The target is a PucR C-terminal helix-turn-helix domain-containing protein from Rhodococcus.

Target sequence: MPEFADVSVVVGELGSGVDGFRRSHMEARAVERIVRLRADQPHITCAHEDVALEVLLLADPDAAAGFTSRLLGPLADDDARTADLRSTLIRYLDMDHSLAKVAAAEHISKNTVTYRVHKALSLCEHPPGASTTNLRAALRVHEWLRDGTTSRPDA

Starting minibinder: MSKKVYEQFVVVFTDKKTGKEYFLHIYVLLKNKKKAKKNKKKIIKAVKKYVKKVLKKKGLSFLEIKLFKKN

Modelled complex:
């Protein structure tokens, strides 16, 4: 979706018939509710097909925050370094664990990707070989719950 | 807190091959009505471009696109 200054655009899914009309409306309303969680970003463009899981998990934001806090532990901290670790980890999981694809997408070396993935998994104490389903969900949901970027100089 | 203004649009498409009608709900969250009026053409153009991409990806052809603003 193209971005526009000072506007946010939320879109339901394509539907047919009376039920499809109603569902598309309800979907757009659901995306609007989670977009409002990021009050710091006044121009979010978001389609239900891209965030259907987040819509469900964020139906109760307090429960979602508890889920993300327990799954991510220190990986959820809001400093810039930890945000980089989360970003690299979520891409790694989404790109079939391909170091080369992640390195190209983030414009960093494969060695840096390896370091960040291992550090991120260590911070959230993710067991080796365990399913990443809940971890992926927690990472995606956390991005909707965290405060906006901070530029504090006292880091 | 600033109050956001909502404009709701419904886009209606008809598939040329089947005659089937499809609906897409779009909410535009705006800071105020002046911004809505100033950017209306750009918003409609962007929405139509996005809709065409979705229809092409799903293999749907359209006969007619109607954009309805809901009061």
């Amino acid at each position: 979706m193209p971005e526009f200054a000072d506007v946010s655009v939320v879109v339901g899914e394509l539907g047919s018939g009376v039920d499809g009309f109603r569902r598309s409306h309800m979907e757009a309303r659901a995306v609007e509710r989670i977009v409002r969680l990021r009050a710091d970003q006044p121009h979010i463009t978001c389609a239900h097909e891209d965030v259907a899981l987040e819509v469900l998990l964020l139906a109760d934001p307090d429960a979602a925050a508890g889920f993300t806090s327990r799954l991510l532990g220190p990986l959820a901290d809001d400093d810039a370094r930890t945000a980089d670790l989360r970003s690299t980890l979520i891409r790694y999981l989404d790109m079939d664990h391909s170091l080369a694809k992640v390195a190209a997408a983030e414009h960093i070396s494969k060695n840096t990707v390896t370091y960040r993935v291992h550090k991120a998994l260590s911070l959230c104490e993710h067991p080796p070989g365990a399913s990443t389903t809940n971890l992926r969900a927690a990472l995606r949901v956390h991005e909707w719950l965290r405060d906006g970027t901070t530029s504090r100089p006292d880091a | 807190m600033s109050k956001k203004v909502y404009e709701q649009f419904v886009v209606v498409f008809t598939d040329k091959k089947t005659g089937k009608e499809y609906f897409l709900h779009i909410y535009v969250l705006l800071k105020n009505k002046k911004k809505a009026k100033k950017n209306k053409k750009k918003i409609i153009k962007a929405v139509k471009k996005y809709v065409k991409k979705v229809l092409k990806k799903k293999g749907l052809s359209f006969l007619e696109i109607k954009l309805f603003k809901k009061n």

Every structure and binding outcome here comes from computation rather than experiment.

Mutating the binder's glutamine 8 to histidine, histidine 25 to asparagine and leucine 30 to alanine is predicted to favor binding. On the binder's second strand, Asn25 keeps the backbone pairing with target Gly12 and trades packing against target Phe21 for a side-chain hydrogen bond to target Ser24. His8 loses glutamine's hydrogen bond to target His25, and Ala30 mostly lets go of target Val7. The new bond may explain the gain, though no mutation is isolated. This mutant becomes the baseline.

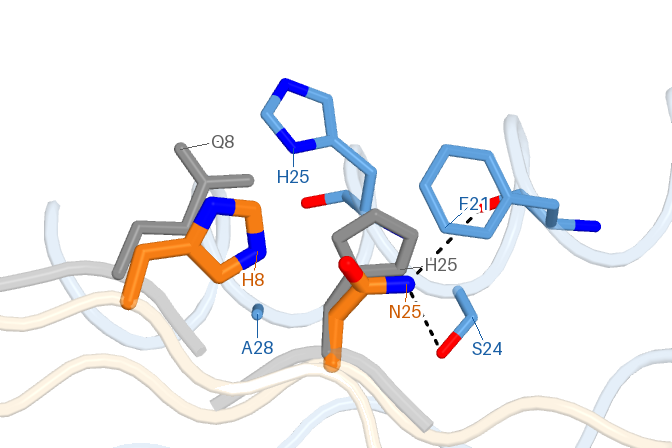
Histidine 25 to asparagine and glutamine 8 to histidine near target Phe21, Ser24 and His25, with old side chains gray, new ones orange and target residues blue. In every panel, a dashed line is a polar contact in that particular model; the text follows the consensus of the predictions, so the two can differ.

Judged against the baseline, a mutant with leucine 24 to isoleucine and lysine 35 to serine has a predicted hold neither firmer nor looser. Leu24 rests against target Val11, Glu13 and Leu14, whereas Ile24 keeps only the last. On the binder's helix, Ser35 gives up a salt bridge to target Asp6. That bridge seems dispensable, and a similarly sized hydrophobic residue seems tolerable at 24. Neither mutation is kept.

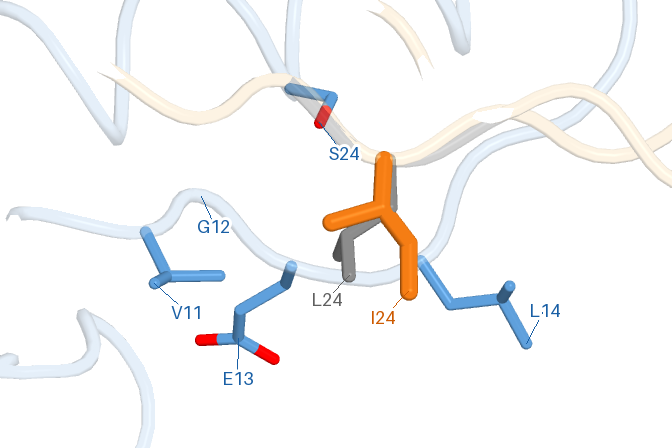
Leucine 24 to isoleucine beside target Val11, Glu13 and Leu14.

The expected effect on affinity of methionine 1 to serine with phenylalanine 23 to tyrosine is beneficial. The local contacts don't explain why. Position 1 has no lasting contact either way, and Tyr23, like phenylalanine, pairs with the backbone of target Gly15 and lies against target Gly17 and Phe21. Elsewhere, binder Val47 now meets target Met1, and binder Tyr50 hydrogen-bonds to target Glu49. Both mutations join the baseline.

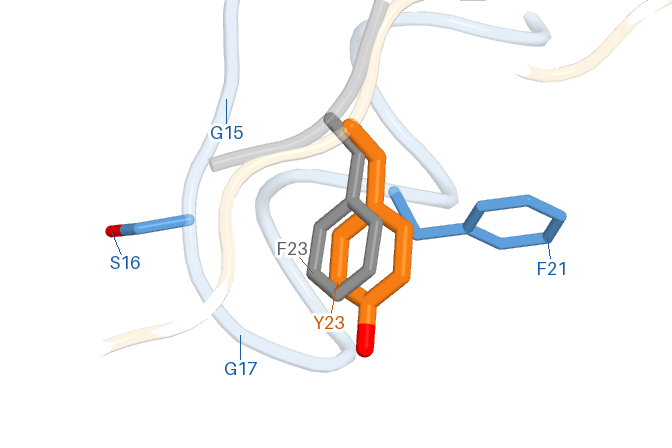
Phenylalanine 23 to tyrosine beside target Gly15, Gly17 and Phe21.

In the model, changing alanine 36 to arginine, alanine 46 to lysine and tyrosine 50 to phenylalanine renders the binder far less sticky. All three sit on the helix. Ala46 fits against target Pro2 and Phe4, a nonpolar spot that the long, charged lysine abandons. Phe50, lacking the hydroxyl that bonded to target Glu49, moves to target Val11, Thr45 and Ala47, while Arg36 finds no stable partner. The helix appears to have been displaced, and the baseline stays.

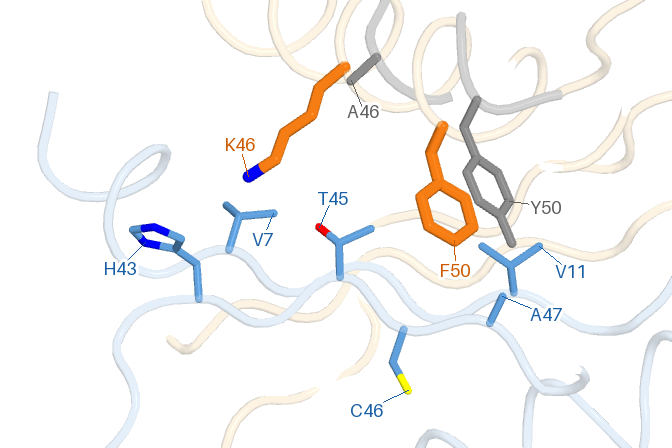
Tyrosine 50 to phenylalanine and alanine 46 to lysine near target Val11, His43 and Thr45, with the old binder laid onto the new pose.

The complex bearing lysine 4 to leucine and leucine 24 to tyrosine is predicted to be looser than the baseline's. Leu4 gains packing and a backbone hydrogen bond with target Arg36, and Tyr24 adds target Gly12 to leucine's contacts. However, binder Phe13 comes away from target Leu14, and binder Asn39 loses its hydrogen bond to the backbone of target Ala5. The larger ring may unsettle the wider fit. Both mutations are dropped.

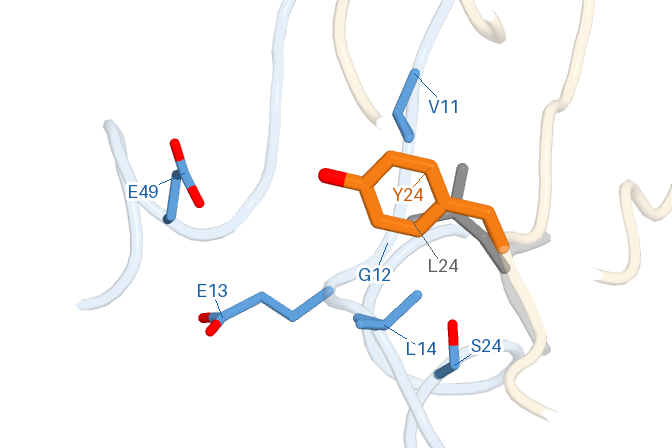
Leucine 24 to tyrosine beside target Val11, Gly12, Glu13 and Leu14.

What lysine 4 to tyrosine and lysine 35 to isoleucine do to predicted binding is weaken it. Tyr4, like lysine, only grazes the target. Ile35 still touches target Asp6 but cannot form a salt bridge, a role binder Lys38 takes over. Since the Ser35 mutant tolerated losing that bridge, the cost may lie elsewhere, perhaps in lost contacts from binder Asn39 and Val47. The baseline is unchanged.

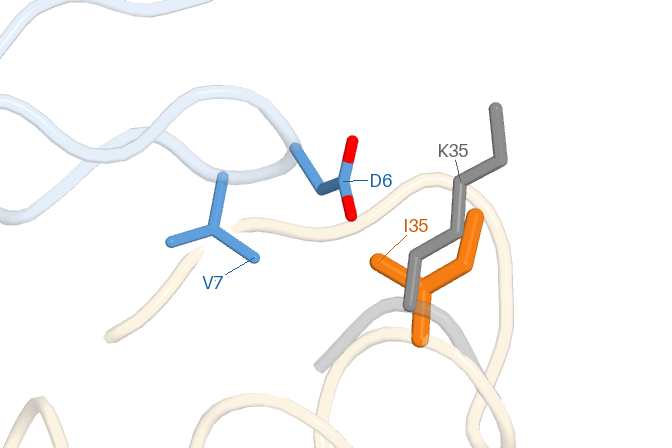
Lysine 35 to isoleucine beside target Asp6 and Val7.

Mutating phenylalanine 13 to asparagine, leucine 29 to arginine and asparagine 39 to serine is predicted to disfavor binding. Leu29 lies against target Ser8 and Glu32; arginine loses that packing and brings a positive charge close to target Arg36. Asn13 gives up the hydrophobic contact with target Leu14, and the shorter Ser39 drops the bond to target Ala5. Any of these could contribute, and none is kept.

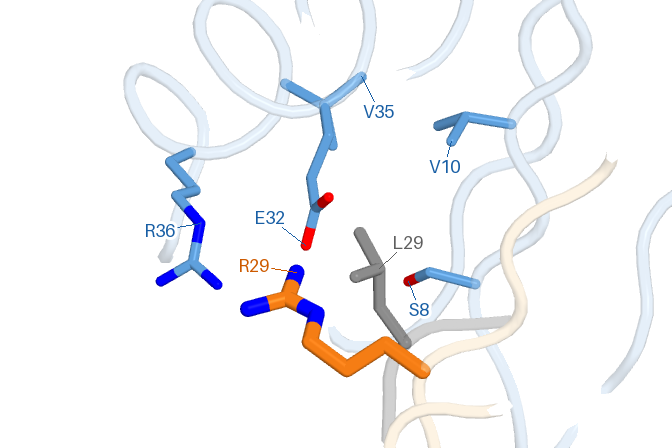
Leucine 29 to arginine near target Ser8, Glu32 and Arg36.

With tyrosine 27 to leucine and alanine 46 to leucine, the binder's modelled hold is about as firm as the baseline's. Leu27 retains tyrosine's packing against target Val10, Ala28 and Arg29 but loses its hydrogen bond to target His25. Leu46 stays on target Pro2 and Phe4 and also reaches target Met1. Both sites seem to accept leucine, although a gain could be masking a loss. The baseline stays.

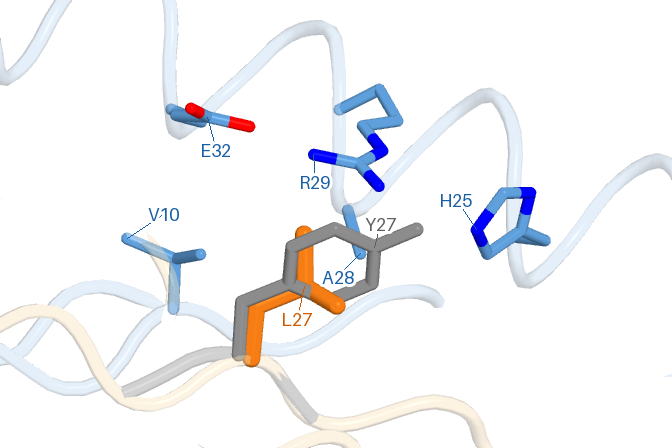
Tyrosine 27 to leucine near target Val10, His25, Ala28 and Arg29.

For leucine 24 to serine, alanine 30 to isoleucine and tyrosine 50 to aspartate, the expected effect on affinity is strongly detrimental. Ser24 swaps leucine's packing for a hydrogen bond to the backbone of target Gly12. Asp50 leaves target Met1 and Glu49 to bond with target His43 and Thr45, while Ile30 settles against target Asp6 and Val7. The new contacts probably cannot repay the lost hydrophobic burial. The mutant is set aside.

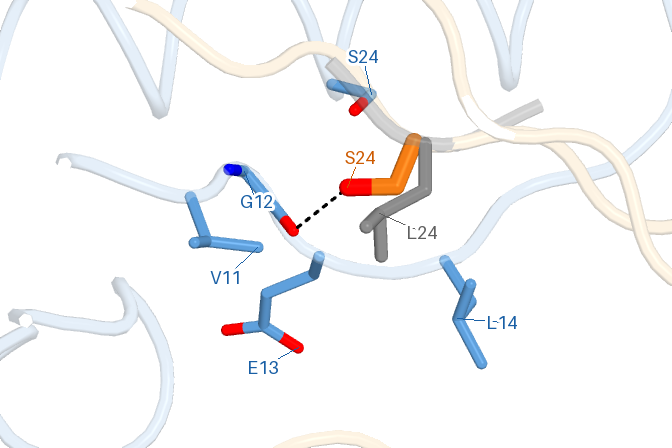
Leucine 24 to serine beside target Val11, Gly12 and Leu14.

Changing lysine 4 to leucine, leucine 29 to glutamate and asparagine 39 to histidine makes the modelled binder less sticky. Leu4 merely brushes target Arg36, and His39 keeps asparagine's contacts while adding target Phe4. The likelier culprit is Glu29, which puts a negative charge beside target Glu32. With both Glu32 and Arg36 of the target nearby, either charge at 29 meets a repelling neighbor. Nothing carries forward.

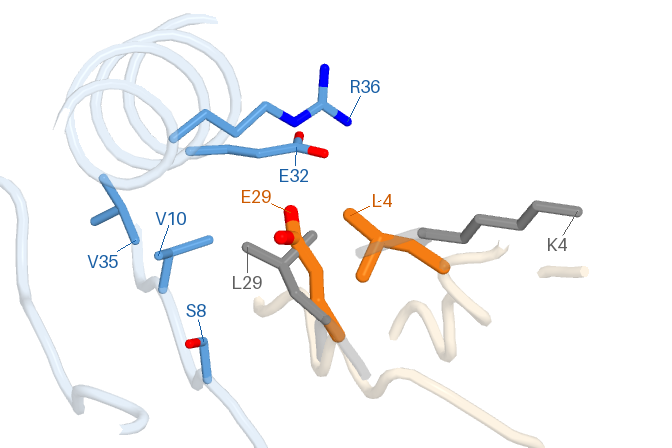
Leucine 29 to glutamate and lysine 4 to leucine near target Ser8, Glu32 and Arg36.

The complex carrying leucine 24 to alanine and valine 28 to isoleucine is predicted to be much looser. Alanine's methyl group scarcely reaches the surface that leucine covered, and binder Tyr22 also loses target Leu14. Ile28, though larger than valine, makes less contact with target Val7. Together with the serine mutant, this suggests that position 24 needs hydrophobic bulk. The baseline stands.

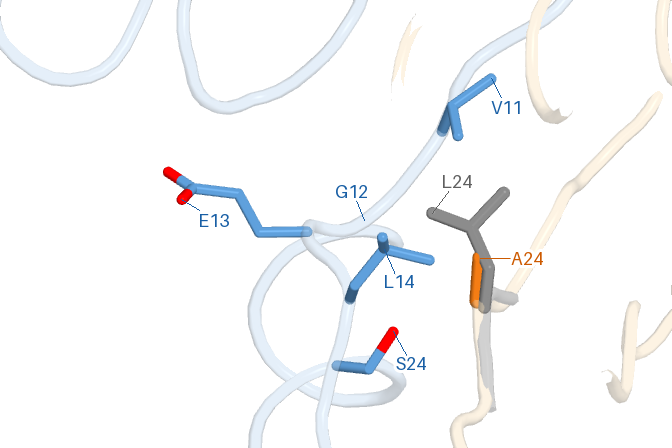
Leucine 24 to alanine beside target Val11, Glu13 and Leu14.

Together, lysine 20 to tyrosine, leucine 29 to isoleucine and lysine 38 to proline greatly weaken computed binding. Position 20 has no stable contact before or after, and Ile29 keeps its backbone pairing while shifting some packing from target Ser8 to Val10. Pro38 gains a contact with target Val7, but proline tends to distort helices, which could explain why binder Lys35 and Asn39 both lose contacts. All three mutations are discarded.

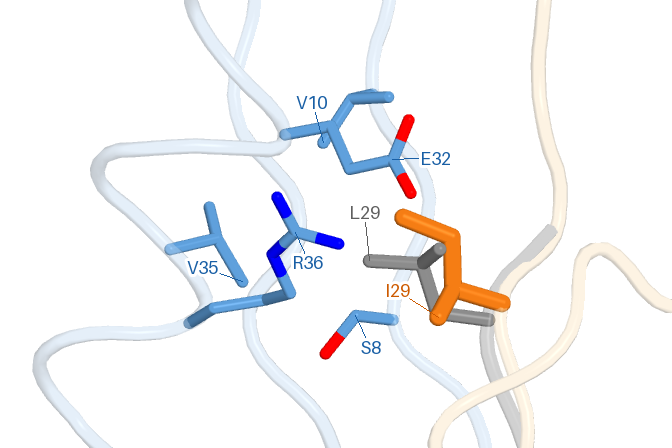
Leucine 29 to isoleucine near target Ser8, Val10 and Glu32.

Mutating lysine 4 to arginine and alanine 30 to leucine is expected to disfavor binding. Where lysine hardly engaged, Arg4 forms a salt bridge with target Glu32, but it also sits near target Arg29 and Arg36, whose repulsion may outweigh the attraction. Leu30 regains its original contact with target Val7 as binder Val28 slips off that residue. The baseline is retained.

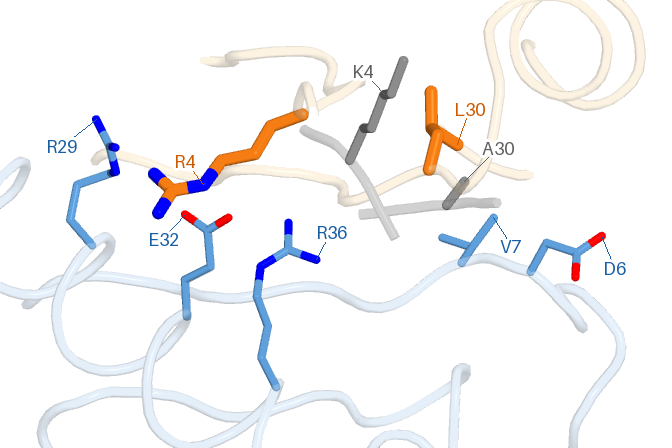
Lysine 4 to arginine and alanine 30 to leucine with target Val7, Arg29, Glu32 and Arg36.

Against the baseline, the mutant with tyrosine 23 to isoleucine, leucine 29 to valine and lysine 58 to alanine has a far looser predicted hold. Ile23 still meets target Phe21 but no longer covers target Gly17, where a flat ring probably fits better. Val29 keeps leucine's partners, and Ala58 loses only a glancing touch on target Leu14. Contacts from binder Asn39, Val47 and Tyr50 also disappear, so the large drop has no clear single cause. None of the mutations is kept.

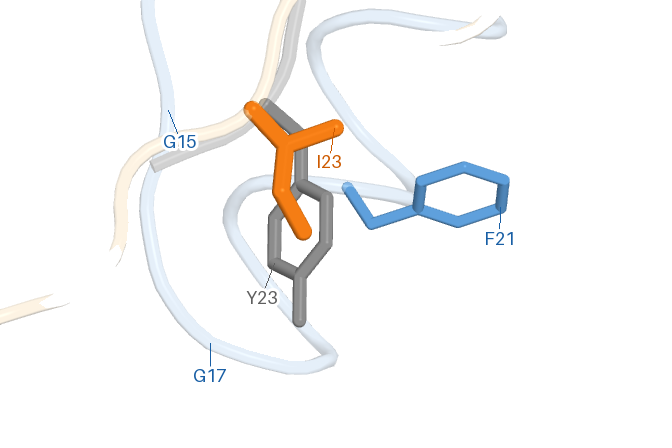
Tyrosine 23 to isoleucine beside target Gly15, Gly17 and Phe21.

The computed effect on affinity of glutamate 21 to tryptophan with leucine 55 to phenylalanine is detrimental. Glu21 makes a backbone hydrogen bond with target Gly17, which is lost with tryptophan. Phe55 makes fuller contact with target Leu14 than leucine did, but perhaps too little to offset the shortened strand pairing. The baseline stays.

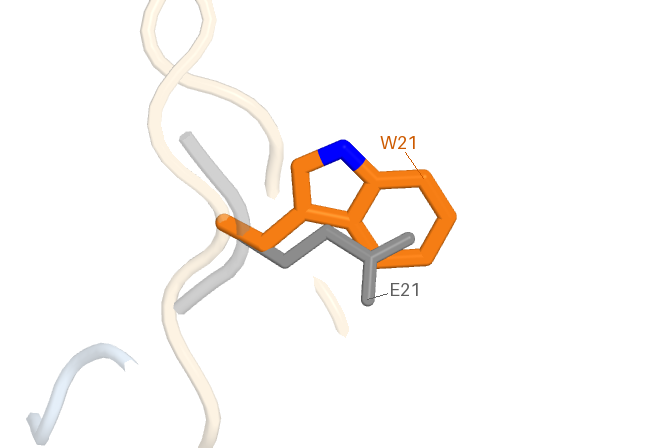
Glutamate 21 to tryptophan, with no target residue close enough to be drawn.

In the model, lysine 3 to tyrosine, tyrosine 6 to glutamate and valine 47 to isoleucine render the binder stickier. Tyr6 has no lasting contact in the baseline, whereas Glu6 forms salt bridges with target Arg29 and Arg36, despite the nearby target Glu32. Tyr3 keeps lysine's hydrogen bonds to target Ser8 and Gln41, leaves target Pro42 and lies against target Ser8 and Arg36. Ile47 loses most of valine's contact with target Met1. Better charge matching plausibly drives the gain, though the mutations are not separated. All three are kept.

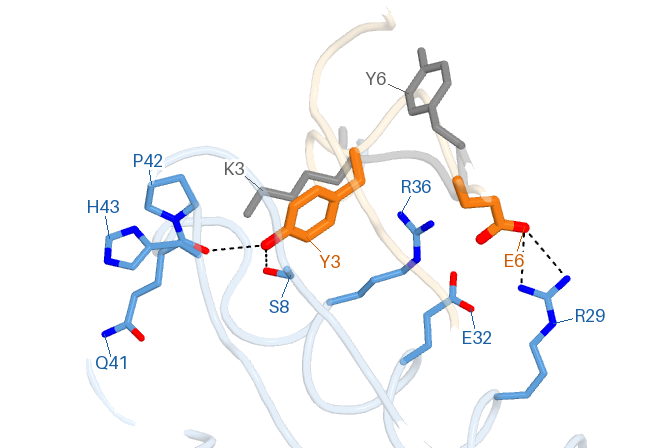
Lysine 3 to tyrosine and tyrosine 6 to glutamate near target Ser8, Arg29, Glu32 and Arg36.

That mutant is the best design overall, with a confidently modelled interface and far better predicted binding than the start. It carries Ser1, Tyr3, Glu6, His8, Tyr23, Asn25, Ala30 and Ile47.

Final sequence: SSYKVEEHFVVVFTDKKTGKEYYLNIYVLAKNKKKAKKNKKKIIKAIKKYVKKVLKKKGLSFLEIKLFKKN

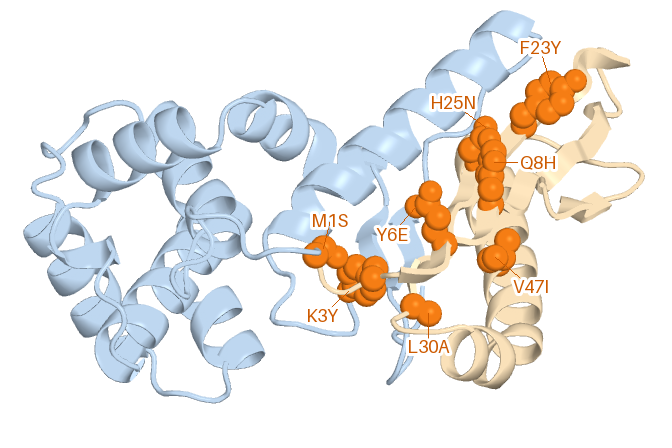
The final complex, with the target pale blue, the binder pale orange and side chains that differ from the start as orange spheres.

The predictions favor a binder whose second strand pairs with the target's backbone through positions 21, 23, 25, 27 and 29. Because mutations came in groups, the side-chain preferences are inferences: an aromatic ring at 23, a medium-sized aliphatic residue at 24, asparagine at 25 to bond with target Ser24, tyrosine or leucine at 27, leucine at 29 and a small residue at 30.

Around that strand, they favor a nonpolar residue at binder position 46, tyrosines at 3 and 50, and a negative charge at 6 facing target Arg29 and Arg36. They discourage tiny or bulky residues at 24, charged or beta-branched ones at 29, tryptophan at 21, proline within the helix and positive charge close to those target arginines.